# Reshaping an antibody Fv against an Ig-like domain

The surface this antibody covers, on an Ig-like domain-containing protein from jawed vertebrates, is a hydrophobic patch on the domain's strands, bordered by loops rich in charged residues. The heavy chain (HC) lies across the patch, and the light chain (LC) meets the arginines along its edge.

Target sequence: CSSLPYRSRLRQEDSPPRIVEHPSDLIVSKGEPATLNCKAEGRPAPTVEWYKDGERVETDRDNPRSHRMLLPSGSLFFLRIVHGRRSKPDDGSYVCVARNYLGEAVSHNASLEVASKYSFPPLLQVIGACGDH

Starting Fv: VH: QVQLVQSGAEVKKPGASVKVSCKASGYSFNKFLIHWVRQAPGQRLEWMGWIVPEYDIAKYSQKFQGRVTITRDTSASTAYMELSSLRSEDTAVYYCAGDYLSSSVGRAFAYWGQGTLVTVSS VL: DIQMTQSPSTLSASVGDRVTITCRASQSIDDDLAWYQQKPGKAPKLLIYDASSLASGVPSRFSGSGSGTEFTLTISSLQPDDFATYYCQQNLLVYATFGQGTKVEIK

Modelled complex:
Amino acid sequence: CSSLPYRSRLRQEDSPPRIVEHPSDLIVSKGEPATLNCKAEGRPAPTVEWYKDGERVETDRDNPRSHRMLLPSGSLFFLRIVHGRRSKPDDGSYVCVARNYLGEAVSHNASLEVASKYSFPPLLQVIGACGDH
Amino acid sequence: QVQLVQSGAEVKKPGASVKVSCKASGYSFNKFLIHWVRQAPGQRLEWMGWIVPEYDIAKYSQKFQGRVTITRDTSASTAYMELSSLRSEDTAVYYCAGDYLSSSVGRAFAYWGQGTLVTVSS
Amino acid sequence: DIQMTQSPSTLSASVGDRVTITCRASQSIDDDLAWYQQKPGKAPKLLIYDASSLASGVPSRFSGSGSGTEFTLTISSLQPDDFATYYCQQNLLVYATFGQGTKVEIK
Repeated sequence: CSSLPYRSRLRQEDSPPRIVEHPSDLIVSKGEPATLNCKAEGRPAPTVEWYKDGERVETDRDNPRSHRMLLPSGSLFFLRIVHGRRSKPDDGSYVCVARNYLGEAVSHNASLEVASKYSFPPLLQVIGACGDH
Repeated sequence: QVQLVQSGAEVKKPGASVKVSCKASGYSFNKFLIHWVRQAPGQRLEWMGWIVPEYDIAKYSQKFQGRVTITRDTSASTAYMELSSLRSEDTAVYYCAGDYLSSSVGRAFAYWGQGTLVTVSS
Repeated sequence: DIQMTQSPSTLSASVGDRVTITCRASQSIDDDLAWYQQKPGKAPKLLIYDASSLASGVPSRFSGSGSGTEFTLTISSLQPDDFATYYCQQNLLVYATFGQGTKVEIK
């Protein structure tokens, strides 16, 4: 137990969130795994949430059956990229947001593009693998 | 060539636990989902859960949630399935299966272990 | 959960017959369906993935079709090696579910 400076020790370690690893743009094929990286620092350790096109991303923390898994680091792992009639595609613009009681930090945007499979794309058709543009 | 080799048969009493191992060879342990599937005598295949070895993420069938634990040892290229509070209905052959994550093969259980018979009797 | 129902449960056929097995999903699974062959005392063997793609080393007499909720496995000319139990399996996303199986027997 410290003497007179008890108050100075109680809150000195706490800090607002900071994003130390931002997500990068990805181009992935339907059905492949993918990871959008995000690491945040702060004290207390921040919670991380993801947003796609401004809407909160459902993960396995919300629904255990979700194909989107929030890793302990804060990164978003897609077990299998979804692009189909019944499910909204995973492509979009993503940010991670780290929060603790001292504030929040928002990452850079990262685009995730989902490419269609092609049987034998020509080299010029690599654009077609990303080709919903 | 990918192979999945499982531990040997086990005989257990009700209430005990069993832990079955599944050693992968042919490289790319982190490139698979490892699934566990059981089959009681004369019954259908029943999926129990899977693990993503790279991230140590396991998910379980709701039927087995709370009784099954799936783990891995990456340095040994081995996955494990532990089933607790065994009952006579748990008598079955337990398989591990590899689901290679490449889109060129699709999502399917392309590689299977030889199976491990677990017998639960009083 | 997505339930998978196979039809028929048992099928008697002769060598050379065309055999058709049907699998129905309780909700759409797009083309995320696999077919397996299993012989007594053996692990299942992958035949078809993505509803219609033939797995490596599988004879071309096997074919799969369908999407959404209804799927078919066809053996164009049954061979002695084809007497076995066949399972469909959905593998959409996180959880897998198997059909109850179809046993193909010698008539």

The structures and binding changes described here are a computational model's predictions, and none of them is an experimental observation. Numbering runs sequentially along each chain, not by an antibody scheme, and antibody residues are marked HC or LC.

At the start, HC Trp50, Val52, Tyr55 and Ile57 in CDR-H2 cover target Met69, Leu71, Phe77 and Leu79. CDR-H3 reaches target Glu32, Pro33 and Arg80, while CDR-L3 lies against target Arg65 and His67. Each mutant is built from, and compared with, the parent sequence, meaning the best design so far.

## The charged rim: target Asp60 and Arg80

The first mutant combines HC Lys59 to Gln with LC Tyr95 to Phe and is predicted to bind worse. HC Lys59, in CDR-H2, forms a salt bridge with target Asp60 and rests against Met69. Glutamine trades both for a hydrogen bond to the backbone of target Pro64, and HC Ile57 loses target Leu71. In CDR-L3, either aromatic ring lies against target Arg65. The lost charge pair is the likelier cause, although this mutant cannot separate the two substitutions.

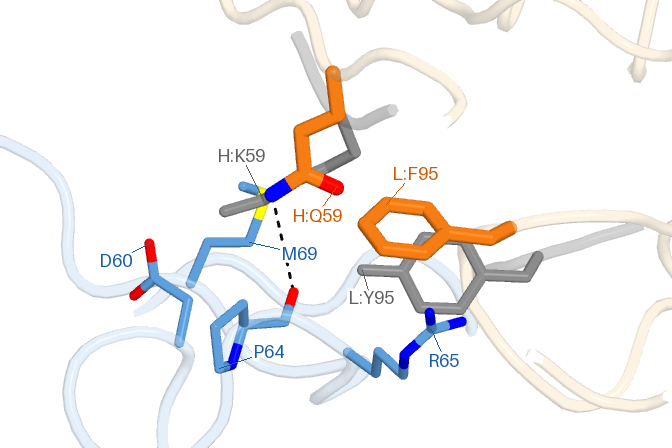
HC Lys59 to Gln and LC Tyr95 to Phe, with old side chains in gray, new ones in orange, and target Asp60, Pro64, Arg65 and Met69 in blue. Dashes in these pictures mark polar contacts in a single prediction; only those that persist from model to model count as bonds in the text.

Changing LC Asp32 to Gln together with LC Leu92 to Met leaves predicted affinity about the same. The CDR-L1 aspartate gives up its salt bridge to target Arg80, and glutamine only grazes target Lys30 and Arg80. In CDR-L3, methionine makes as little contact with Arg80 as leucine does. That salt bridge seems dispensable, but neither substitution is kept.

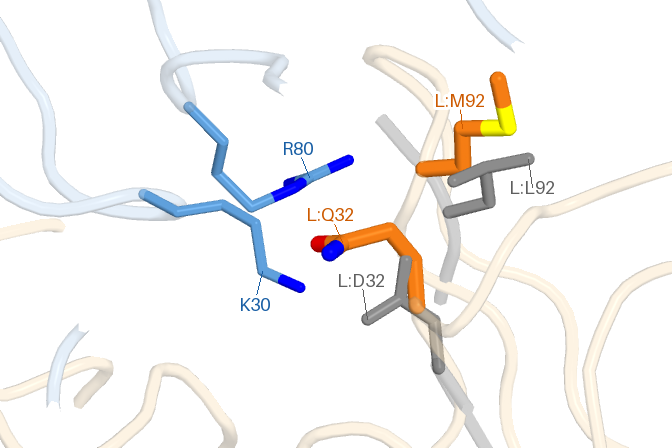
LC Asp32 to Gln and LC Leu92 to Met beside target Lys30 and Arg80.

HC Arg107 to Asn, in CDR-H3, is predicted to be tolerated, with no real gain. The arginine presses against target Arg80, putting like charges close together. Asparagine keeps the contact, removes the repulsion and adds a hydrogen bond. This looks favorable, so the contacts do not explain the flat result. The parent sequence stays as it is.

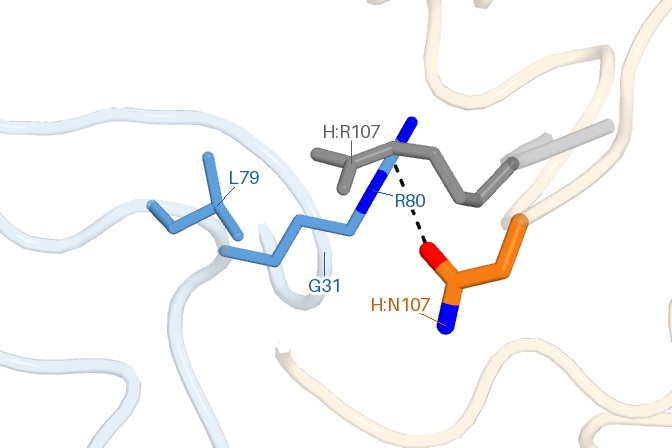
HC Arg107 to Asn with target Gly31, Leu79 and Arg80.

With HC Lys59 to Leu, predicted affinity falls. Leucine reaches target Leu79 but gives up Asp60 and Met69. Neighboring contacts are reshuffled: among the changes, HC Trp50 loses target Met69 and HC Tyr55 loses Leu71, while LC Asp32 gains a salt bridge to target Lys30. Both neutral replacements of HC Lys59 appear in poorer mutants, suggesting that the site suits a positive charge on a long aliphatic stem.

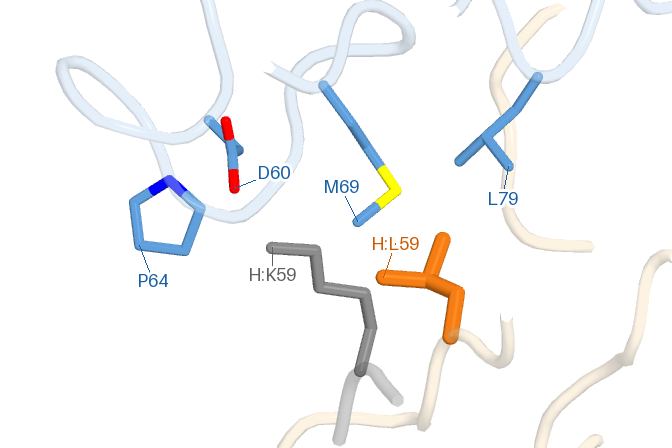
HC Lys59 to Leu among target Asp60, Pro64, Met69 and Leu79.

The HC Arg107 to Leu mutant is a better predicted binder and becomes the parent sequence. Leucine still lies against target Arg80, now without a competing positive charge, although HC Leu33 slips away from target Leu79. Charge relief alone is an incomplete explanation, since asparagine offers it too. In this background, a nonpolar side chain may fit the aliphatic part of Arg80 better.

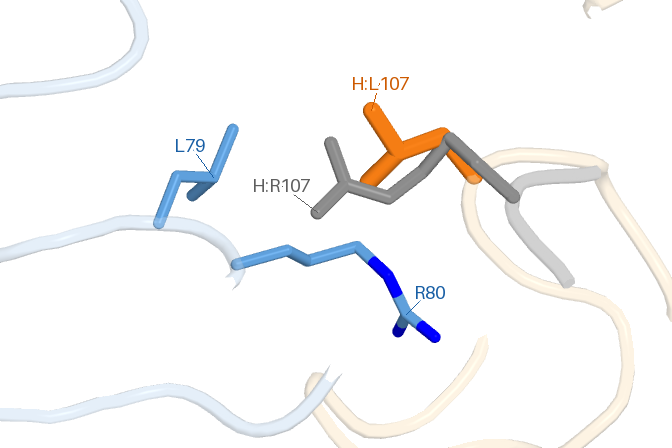
HC Arg107 to Leu near target Leu79 and Arg80, with the old binder overlaid on the new pose.

## The hydrophobic patch: target Leu71, Phe77 and Leu79

HC Tyr55 to Glu is predicted to be severely damaging. This CDR-H2 tyrosine hydrogen-bonds to target Thr35 while its ring covers Leu71 and Phe77. Glutamate retains only the Phe77 contact, and the return of HC Leu33 to target Leu79 does not compensate. Placing a carboxylate against a greasy surface probably adds a desolvation cost to the lost contacts.

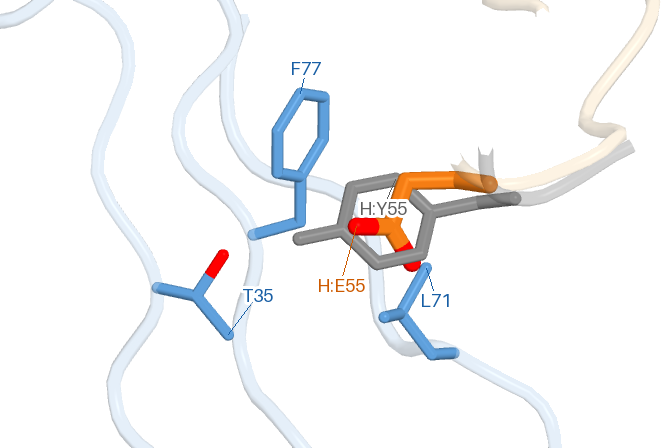
HC Tyr55 to Glu facing target Thr35, Leu71 and Phe77.

Substituting LC Asn91 to Met, in CDR-L3, raises predicted affinity, and the methionine is carried forward. Asparagine has no consistent contact with the target, whereas methionine just brushes target Leu79 and Arg80. LC Tyr95 also gains a hydrogen bond to the backbone of target Pro64. With so little direct contact, the benefit may come from how the loop is supported.

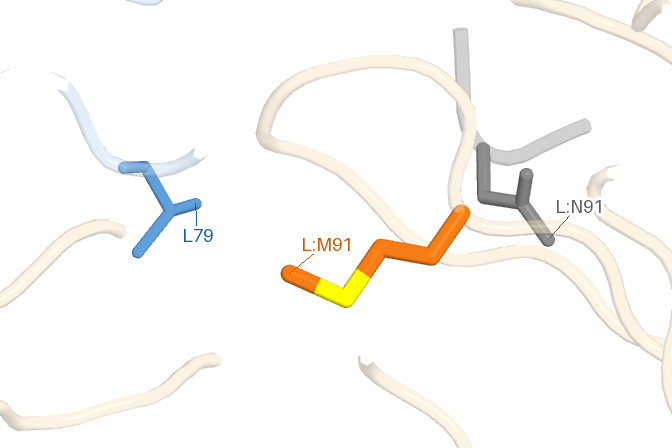
LC Asn91 to Met next to target Leu79.

## The target loops around Arg65 and Pro33

LC Leu92 to Asp gives a poorer predicted binder. Leucine only skims target Arg80, while aspartate forms a salt bridge with target Arg65, and the antibody shifts its position. LC Asp32 switches from target Arg80 to Arg86, LC Asp30 and Leu93 pick up new contacts, and LC Val94 leaves target Leu79. The new charge pairs apparently do not repay the cost of that rearrangement.

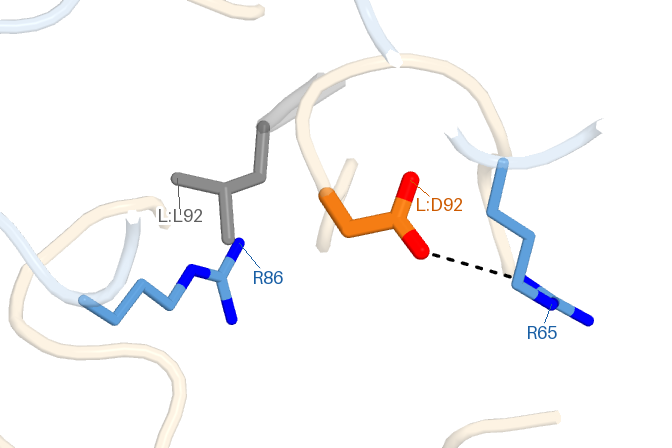
LC Leu92 to Asp with target Arg65 and Arg86.

Pairing HC Ser102 to Arg with LC Tyr95 to Phe lowers predicted affinity. At the CDR-H3 position, serine and arginine both make only marginal contact with target Glu32 and Pro33. Phenylalanine rests against target Pro64 and Arg65 but lacks the hydroxyl that bonds to the Pro64 backbone in this parent. Either that loss or the bulky new charge could be responsible.

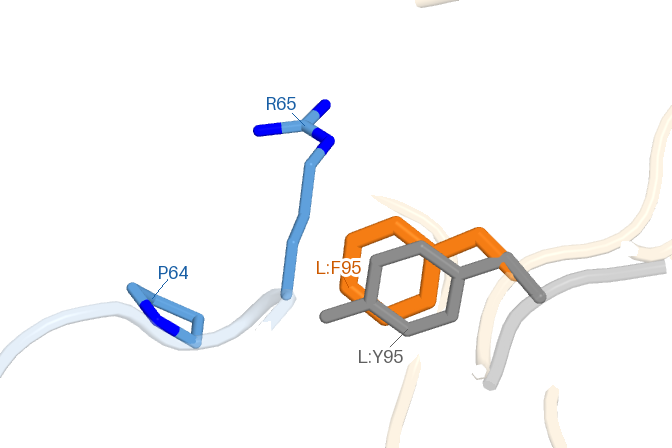
LC Tyr95 to Phe beside target Pro64 and Arg65.

## The HC loops over target Met69, Leu79 and Arg80

The HC Leu33 to Tyr mutant is predicted to bind far worse. In the parent, this CDR-H1 leucine hardly reaches target Leu79. Tyrosine contacts Leu79 and hydrogen-bonds to its backbone, but the Fv moves: HC Trp50 loses target Met69, and HC Lys59 loses Asp60. New salt bridges from LC Asp32 and Asp50 to target Lys30 do not rescue it. The larger ring seems to improve its own contacts by displacing more valuable ones.

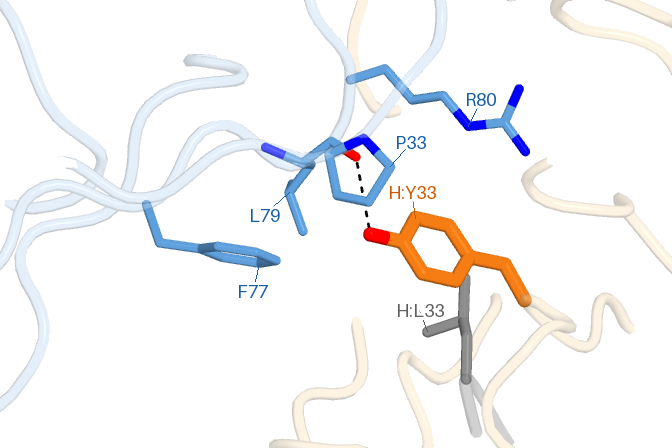
HC Leu33 to Tyr amid target Pro33, Phe77, Leu79 and Arg80.

HC Ile57 to Leu combined with HC Leu107 to Asn is predicted to be advantageous, and both enter the parent sequence. HC Leu57 keeps target Met69 and exchanges Leu71 for Phe77. HC Asn107 replaces packing against target Leu79 and Arg80 with a hydrogen bond to Arg80. The backbones of HC Leu101 and Gly106 now bond to that arginine too, while its salt bridge with LC Asp32 disappears.

A guanidinium group can donate several hydrogen bonds, so this neutral cradle makes chemical sense. Still, asparagine was no better than arginine in the earlier background, and HC Leu57 is not tested alone. The gain can only be assigned to the pair.

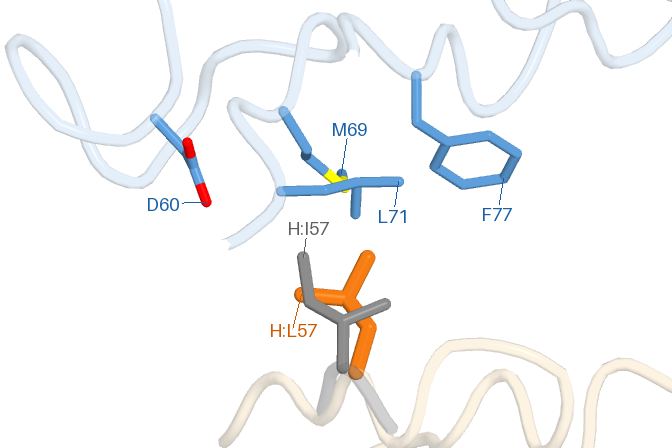
HC Ile57 to Leu with target Asp60, Met69, Leu71 and Phe77.

## The tyrosine contacts and the edges of the footprint

On its own, LC Tyr95 to Phe leaves predicted affinity essentially unchanged and is not adopted. The ring stays against target Arg65 and adds Pro64, while HC Gly106 loses its bond to target Arg80. The hydroxyl appears unnecessary here. This points tentatively to the HC substitutions in the earlier mutants containing LC Phe95, with the caveat that the present parent has no Pro64 hydrogen bond to lose.

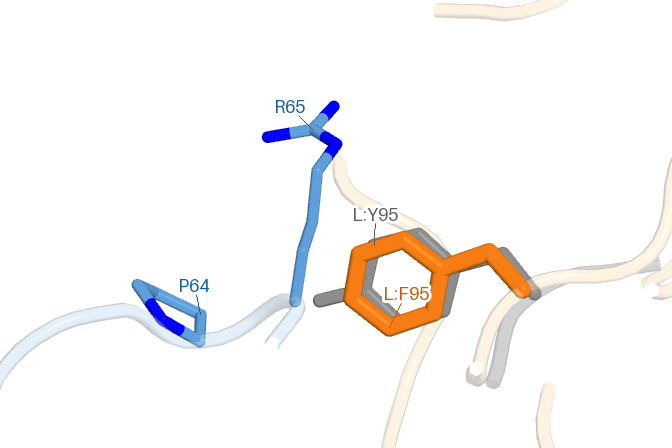
LC Tyr95 to Phe against target Pro64 and Arg65.

When HC Tyr55 to Ile accompanies HC Leu101 to Tyr, predicted affinity falls sharply. Isoleucine keeps target Phe77 but loses Thr35 and Leu71, just as glutamate does. HC Tyr101 still meets target Pro33 but lacks the backbone bond to Arg80. The Fv shifts, gaining a salt bridge from LC Asp31 to target Arg85 while HC Lys59, HC Gly106 and LC Val94 shed contacts. Hydrophobicity alone may be insufficient at HC position 55, though either substitution could drive the loss.

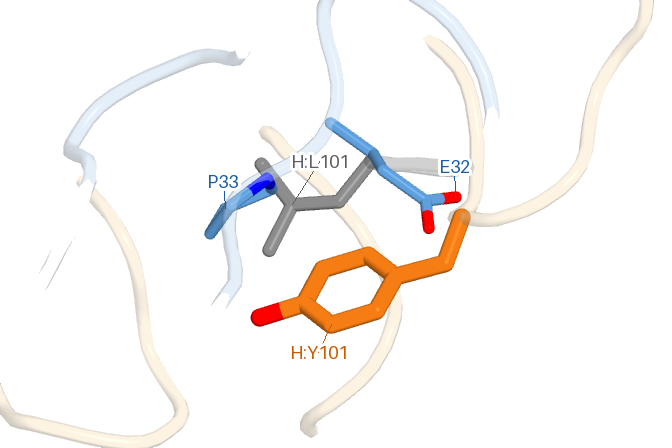
HC Leu101 to Tyr near target Glu32 and Pro33, with the old binder overlaid on the new pose.

In the current background, LC Leu92 to Asp is predicted to bind about as well as the parent and is not kept. Leucine now has no stable target contact, aspartate only brushes target Arg65, and LC Asp30 gains a salt bridge to target Arg86. This time the antibody holds its position, which may be why the earlier penalty is absent.

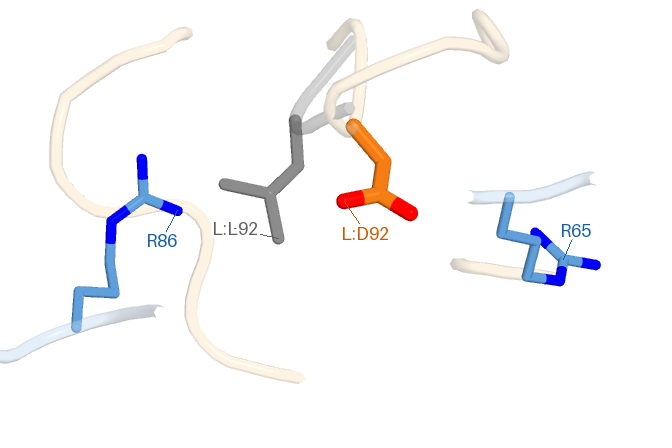
LC Leu92 to Asp alongside target Arg65 and Arg86.

LC Asp30 to Glu, in CDR-L1, makes little difference to predicted affinity, so the aspartate stays. It only grazes target Arg86, and the longer glutamate finds no steady partner. Preserving the charge at such a peripheral site probably changes little that matters.

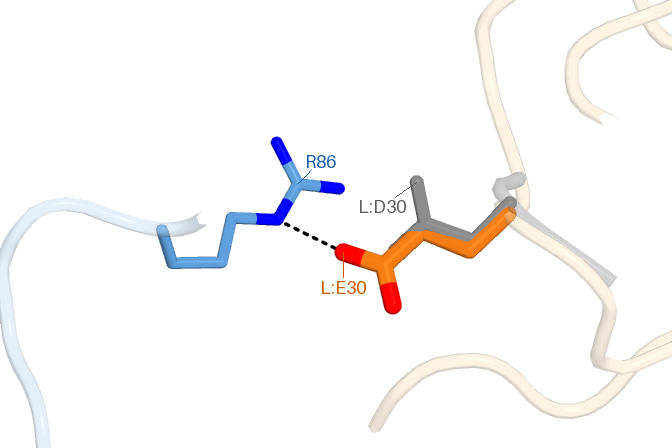
LC Asp30 to Glu and target Arg86.

The mutant with HC Leu101 to Ala and LC Tyr95 to Gln is a far poorer predicted binder. Alanine scarcely reaches target Glu32 and Pro33, and glutamine retains only a trace of the contact with target Arg65. The Fv shifts, and the backbone bonds from HC Leu101 and Gly106 to target Arg80 both vanish. Weakening both edges plausibly unseats the antibody, but each substitution's share is unknown.

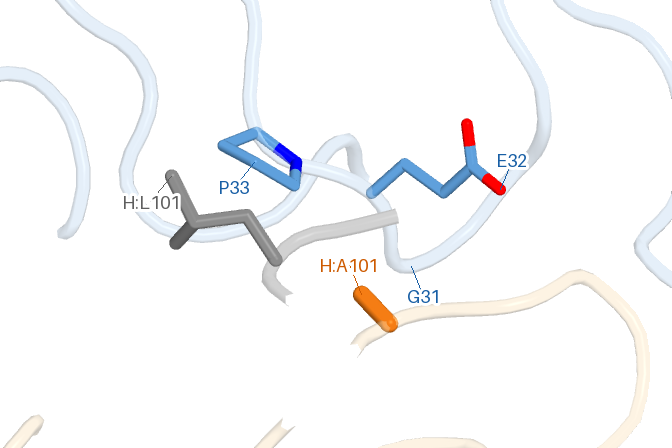
HC Leu101 to Ala near target Gly31, Glu32 and Pro33, with the old binder overlaid on the new pose.

## The interface as a whole

The best design carries HC Ile57 to Leu, HC Arg107 to Asn and LC Asn91 to Met. It is predicted to bind far better than the starting Fv, and its interface is modelled with confidence.

Final Fv: VH: QVQLVQSGAEVKKPGASVKVSCKASGYSFNKFLIHWVRQAPGQRLEWMGWIVPEYDLAKYSQKFQGRVTITRDTSASTAYMELSSLRSEDTAVYYCAGDYLSSSVGNAFAYWGQGTLVTVSS VL: DIQMTQSPSTLSASVGDRVTITCRASQSIDDDLAWYQQKPGKAPKLLIYDASSLASGVPSRFSGSGSGTEFTLTISSLQPDDFATYYCQQMLLVYATFGQGTKVEIK

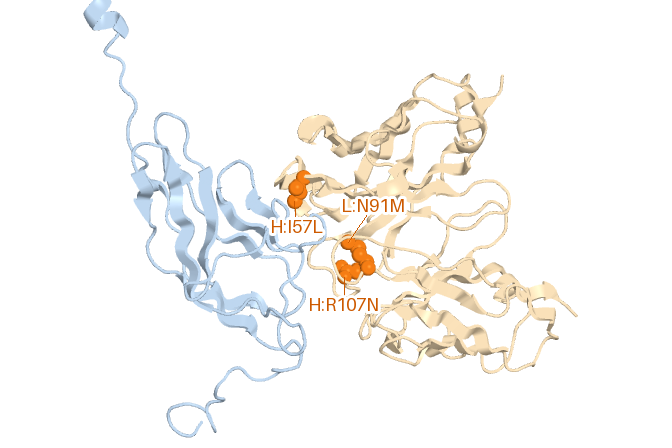
The final complex, with the target in pale blue, the antibody in pale orange, and side chains that differ from the start as orange spheres.

The predictions favor an aromatic and aliphatic cover over target Met69, Leu71, Phe77 and Leu79, supplied by HC Leu33, Trp50, Val52, Tyr55 and Leu57 with LC Val94. Single substitutions most clearly support keeping HC Tyr55, whose hydroxyl also reaches target Thr35, and HC Lys59, the positive partner of target Asp60.

Around target Arg80, they favor a neutral HC residue 107, either leucine or, alongside HC Leu57, asparagine, with methionine nearby at LC position 91. At the edges, the best models keep HC Leu101 on target Pro33 and an aromatic LC residue 95 on target Arg65, which also pairs with LC Asp1.

They argue against an acid at HC position 55, a neutral residue at HC position 59, a large ring at HC position 33, and trimming both edge contacts together. Extra LC salt bridges at the periphery bring no predicted gain in these mutants, least of all when the antibody shifts on the hydrophobic patch.